A surface that mixes exposed hydrophobic side chains with charged ones poses a double problem: a binder must cover the former while finding partners for the latter. The site studied here, on a cation efflux protein cytoplasmic domain-containing protein from Bacteroidota, was of this kind. All structures and binding outcomes were predicted in silico, and none was measured.

The target sequence was: MVPAKIRLFIVLSTVKFKRILMELPQIRNNNVESFLDRAEIVKETAGQIQKDFGMFGVEITFSGEVENAYDELHRQLTIQISELVQRNYDKLLSVLYHVDITDHEITQAEQDLPHYSHVEIIAHQVIARELKKVLWRHYFKSKK

The starting minibinder, of 64 residues, was: MALEMIFALKVYSEGNERLYRSVRRAYKLADYEGDEKEALRMLVDILEKQGYDDLREIFEELLQ

The binder's first helix lay against the target's Phe17 and Leu21 and the helical stretch from Arg129 to Phe140. Its second helix met the target's Tyr97 and Asp100, and its fourth ran along the target segment from Leu8 to Phe17. Each mutant was made from, and compared with, the best design so far, termed the reference.

Glu14Arg reversed the charge of a first-helix residue that formed a salt bridge with the target's Arg137. The predicted result was a large loss of binding. The mutant could not be placed reliably on the target, plausibly because an attraction to Arg137 had become a repulsion.

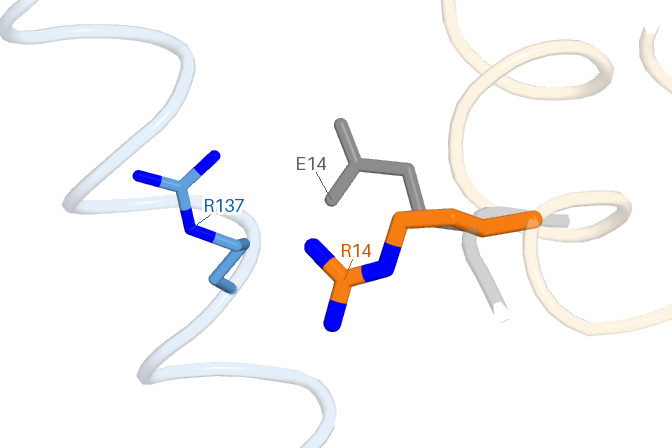
Glu14Arg beside the target's Arg137, with the old side chain in gray, the new one in orange and the target in blue. Dashes in these pictures mark polar contacts in a single prediction; the discussion ignores those that don't recur across predictions.

Leu55Gln put an amide in the fourth helix, where leucine had rested against the target's Leu8. This variant was predicted to lose much of its affinity. No dependable binding geometry emerged, but a polar group would probably be a poor partner for the hydrocarbon of Leu8.

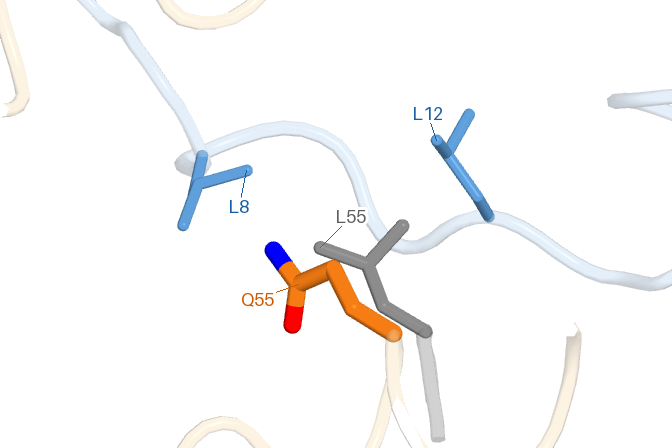
Leu55Gln laid onto the reference pose, with target residues Leu8 and Leu12.

Val11Gly+Gly15Glu removed a first-helix side chain that touched the target's Trp136, Arg137 and Phe140, and added an acid at a loop position with no steady contact. In the model, this mutant engaged the target far less strongly than the reference did, and its placement was uncertain. Glycine may have left a cavity and loosened the helix, although the two substitutions were not separated.

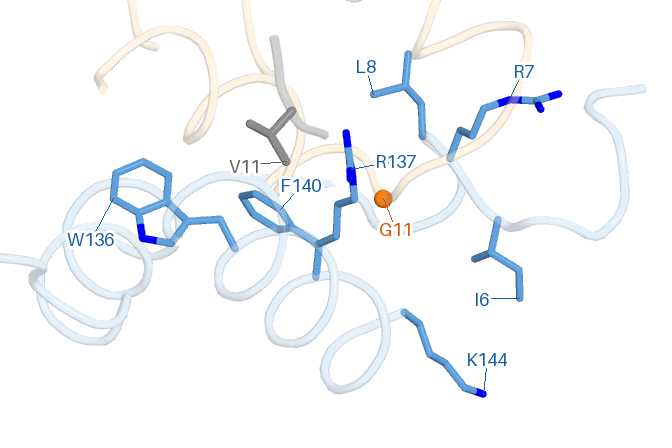
Val11Gly laid onto the reference pose, with target residues including Trp136, Arg137 and Phe140.

Tyr12Ile+Asp31Ser replaced a first-helix ring lying against the target's Leu8 and Phe140, along with a second-helix acid that grazed the target's Asp100 and Thr102. The prediction was an improvement, and this mutant became the reference. Ile12 retained only the Phe140 contact, while Ser31 brushed Thr102. Relief of crowding at position 12, or of repulsion from Asp100, might have contributed, but neither substitution could be credited alone.

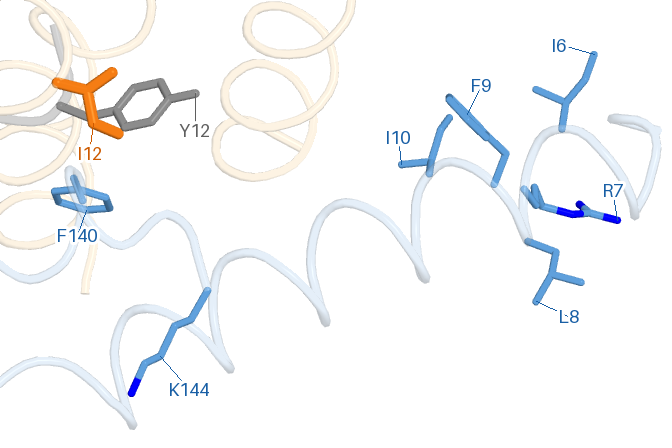
Tyr12Ile among target residues including Leu8, Phe9 and Phe140.

Met1Ile+Lys10Tyr altered the binder's first residue, which touched the target's Lys18, and a first-helix lysine paired with the target's Asp100. Taking on both was predicted to weaken binding. Ile1 reached the target's Leu21 as well as Lys18, and Tyr10 lay against Asp100 and hydrogen bonded to it. Elsewhere, the binder's Glu4 lost its salt bridge to the target's Lys132, and its Glu14 and Ile58 lost packing against the target's Arg137 and Phe17, respectively. The new contacts apparently did not repay these losses and that of the ion pair with Asp100.

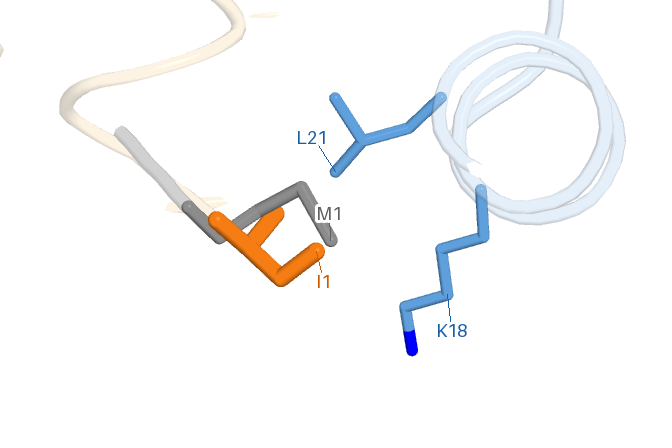
Met1Ile with target residues Lys18 and Leu21.

Glu14Met placed a flexible, uncharged chain where glutamate had both leaned on the target's Arg137 and paired with its charge. The computed affinity fell steeply. Met14 only skimmed the target's Gln48 and Arg137, and the binder's Phe59 parted from the target's Phe17. A chain of similar length, it seemed, could not stand in for the carboxylate.

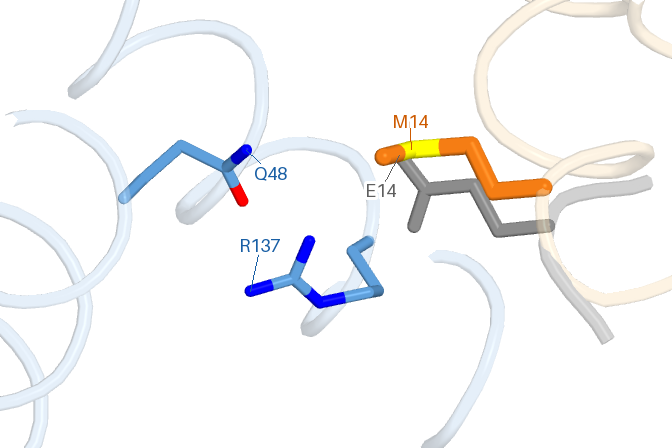
Glu14Met with target residues Gln48 and Arg137.

Glu61Asp shortened a fourth-helix acid that touched and hydrogen bonded to the target's Thr14. The mutant was predicted to engage the target about as strongly as the reference, which was retained. Asp61 scarcely reached Thr14, suggesting that the hydrogen bond contributed little.

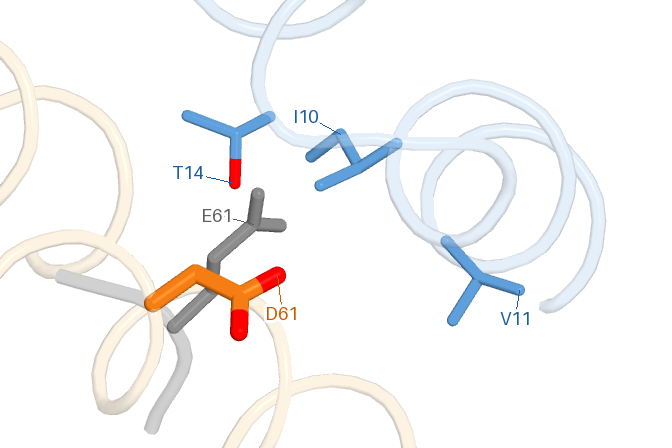
Glu61Asp with target residues Ile10, Val11 and Thr14.

Ile12Lys introduced a long, positively charged side chain where isoleucine had touched only the target's Phe140. The computed outcome was an improvement, and the substitution was carried into the reference. Lys12 lay against the target's Leu8, Phe9 and Phe140. The binder's Leu19 and Tyr52 also gained contact with Leu8, and its Gly51 formed a backbone-to-backbone hydrogen bond with the target's Ile6, although its Ala8 no longer touched Phe140. The lysine's methylene groups probably served as a flexible hydrophobic surface, letting the target's loop settle closer while the amine could remain solvated.

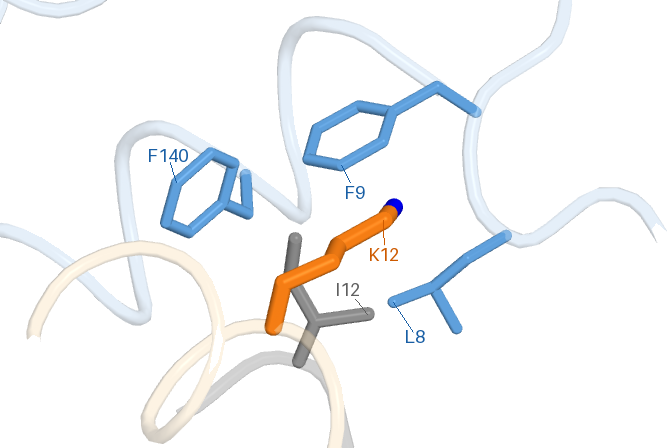
Ile12Lys with target residues Leu8, Phe9 and Phe140.

Ala8Gly+Ser31Pro deleted a first-helix methyl group set against the target's Phe17 and Trp136, and put proline where serine had lightly touched the target's Thr102. The expected result was a severe loss of binding, and no trustworthy complex was obtained. Both glycine and proline tend to destabilize helices, so either could have been responsible, as could the lost packing.

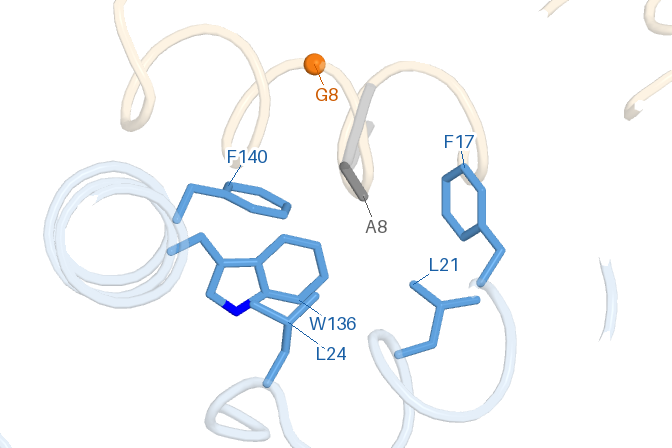
Ala8Gly laid onto the reference pose, with target residues including Phe17, Trp136 and Phe140.

Glu14Leu exchanged the acidic partner of the target's Arg137 for a branched hydrophobic residue. This variant was predicted to lose a great deal of affinity, and its position on the target was unresolved. Since arginine, methionine and leucine all suit helices and all fared badly here, the missing negative charge was the likeliest common cause.

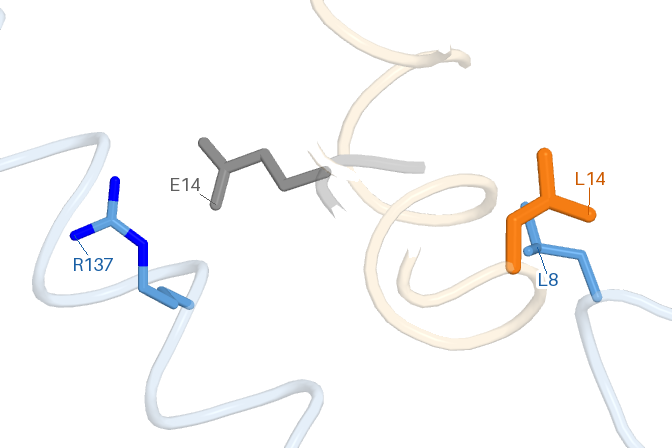
Glu14Leu laid onto the reference pose, with target residues Leu8 and Arg137.

Phe7Met+Tyr52Ile replaced two aromatic residues. In the first helix, Phe7 had rested on the target's Arg129, Lys132 and Trp136, while the loop residue Tyr52 had covered the target's Ile6 and Leu8. The modelled engagement was far weaker than that of the reference, with no well-defined binding mode. Broad, flat rings may have covered these surfaces better than aliphatic chains could, although the loss could not be assigned to either site.

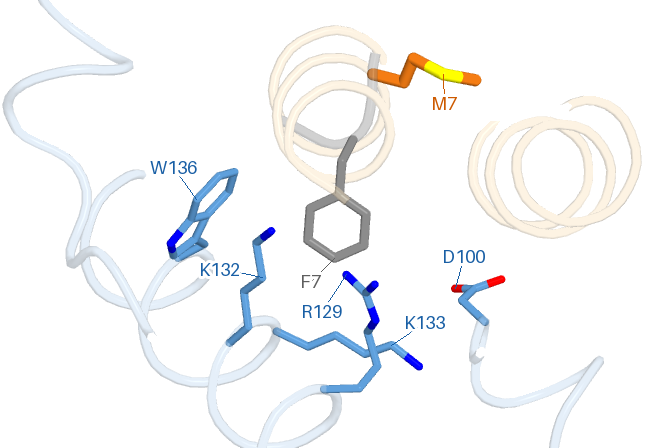
Phe7Met laid onto the reference pose, with target residues including Arg129, Lys132 and Trp136.

Ser31Gln lengthened the second-helix residue that just reached the target's Thr102. In prediction the change was neutral, and it was not kept. Gln31 lay against the target's Asp100 and Thr102 and hydrogen bonded to the Asp100 backbone. The cost of ordering and desolvating a flexible amide perhaps cancelled the value of these contacts.

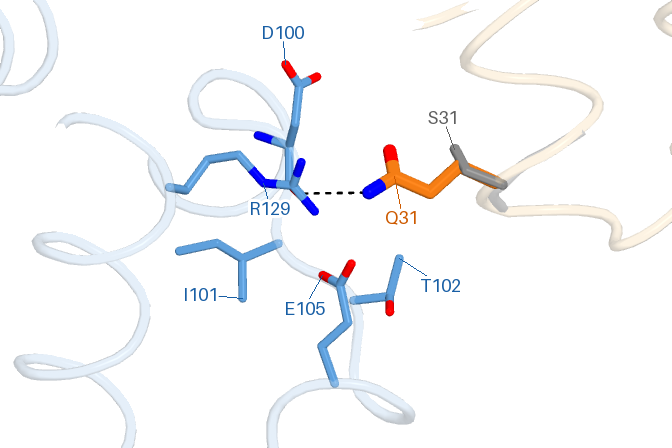
Ser31Gln with target residues including Asp100, Ile101 and Thr102.

Met5Trp+Tyr52Leu enlarged a first-helix residue lodged against the target's Phe17 and Leu21, and removed the ring beside the target's Ile6 and Leu8. Together the substitutions were predicted to weaken binding greatly, and the mutant's contacts could not be established. Tryptophan may have been too bulky. Alternatively, the loss of Tyr52, shared with Phe7Met+Tyr52Ile, may have harmed both mutants.

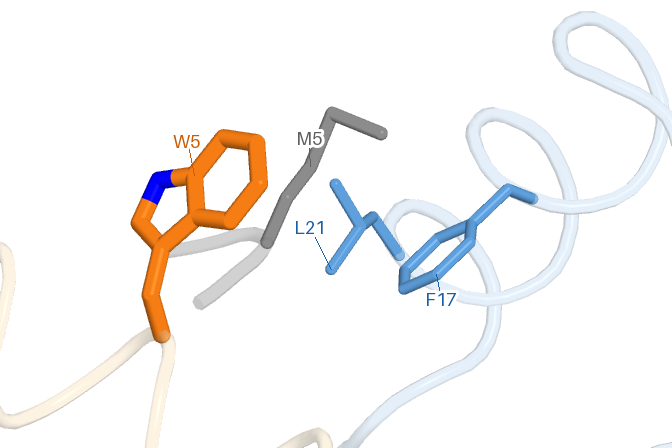
Met5Trp laid onto the reference pose, with target residues Phe17 and Leu21.

Glu61Thr put a short, neutral side chain in place of the glutamate hydrogen bonded to the target's Thr14. The expected affinity dropped sharply, and no reliable arrangement of the complex was found. The hydrogen bond alone did not explain this, because aspartate had given it up harmlessly in the preceding reference. Loss of charge, or the poor fit of a β-branched residue in a helix, seemed more likely.

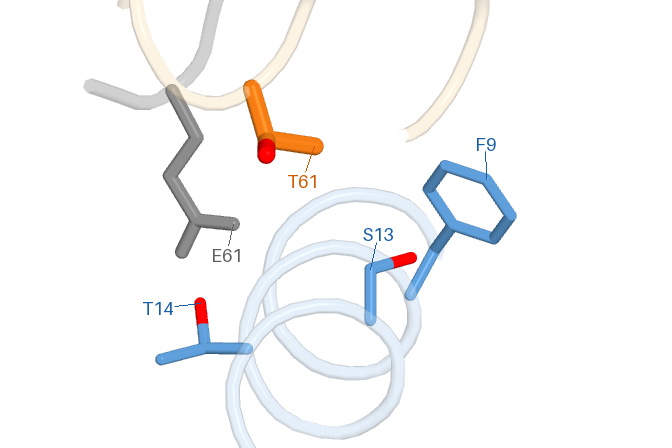
Glu61Thr with target residues Phe9, Ser13 and Thr14.

Glu4Ala+Ser31Ala removed the first-helix acid paired with the target's Lys132 and trimmed the serine bordering the target's Thr102. This mutant was computed to engage the target far more weakly than the reference did, and its orientation remained in doubt. Leaving Lys132 without a polar partner was a plausible cause, given how little Ser31 touched, but the effects were not isolated.

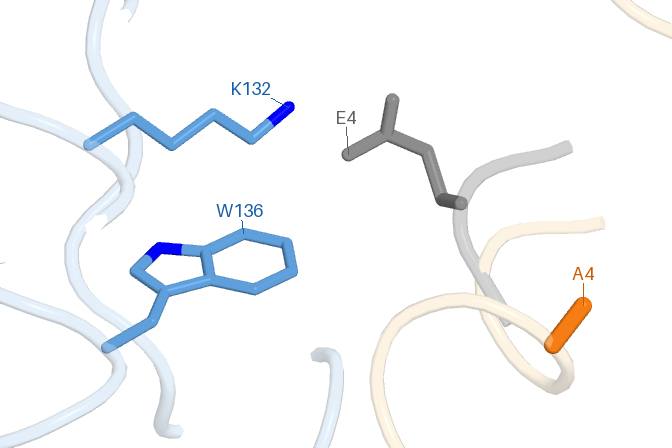
Glu4Ala laid onto the reference pose, with target residues Lys132 and Trp136.

Glu4Gln exchanged that same salt-bridging acid for an amide of similar size. The predicted effect was neutral, and the reference stood. Gln4 hydrogen bonded to the target's Lys132, and the binder's Tyr32 gained a hydrogen bond to the backbone of the target's Leu96. An uncharged polar partner for Lys132 thus appeared sufficient.

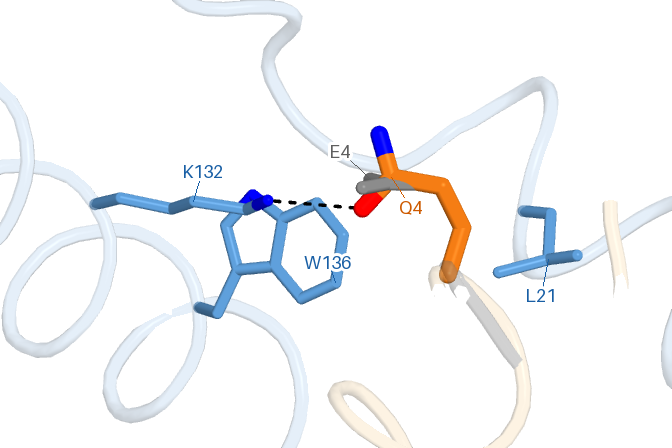
Glu4Gln with target residues Leu21, Lys132 and Trp136.

The best design overall differed from the start by Tyr12Lys+Asp31Ser. It was predicted to bind far better than the starting minibinder, and its interface was modelled with confidence.

Its sequence was: MALEMIFALKVKSEGNERLYRSVRRAYKLASYEGDEKEALRMLVDILEKQGYDDLREIFEELLQ

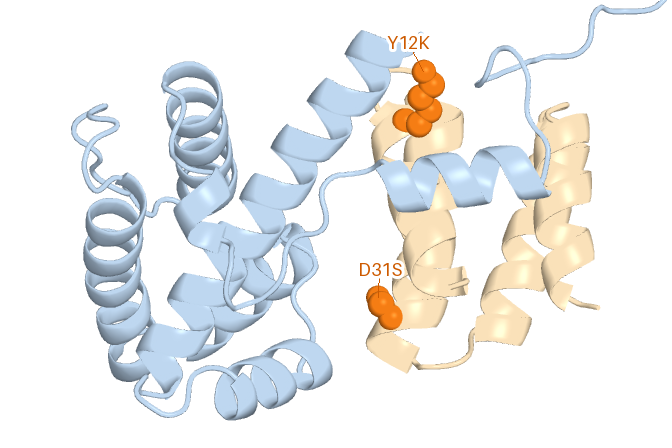
The final complex, with the target in pale blue, the binder in pale orange and the substituted side chains, Lys12 and Ser31, as orange spheres.

The predictions favored a binder with a close-fitting hydrophobic face bordered by matched polar groups. On its first helix, Met5, Phe7, Ala8 and Val11 covered the target's Phe17, Leu21, Trp136 and Phe140, while Tyr52, Leu55, Ile58 and Phe59 of the binder followed the target from Ile6 to Phe17. Single substitutions gave the clearest preferences: an acid at binder position 14 for the target's Arg137, a hydrophobic residue at 55 for the target's Leu8, and the long chain of lysine at 12 to span the target's Leu8, Phe9 and Phe140. Position 4 accepted glutamate or glutamine, position 31 serine or glutamine, and position 61 either acid.

The predictions disfavored neutralizing or reversing the binder's charge at 14, placing an amide at 55 and placing threonine at 61. Less directly, paired substitutions argued for keeping its rings at 7 and 52 and the Lys10 that faced the target's Asp100, and for avoiding extra bulk at 5, truncation at 4, and glycine or proline within the contacting helices.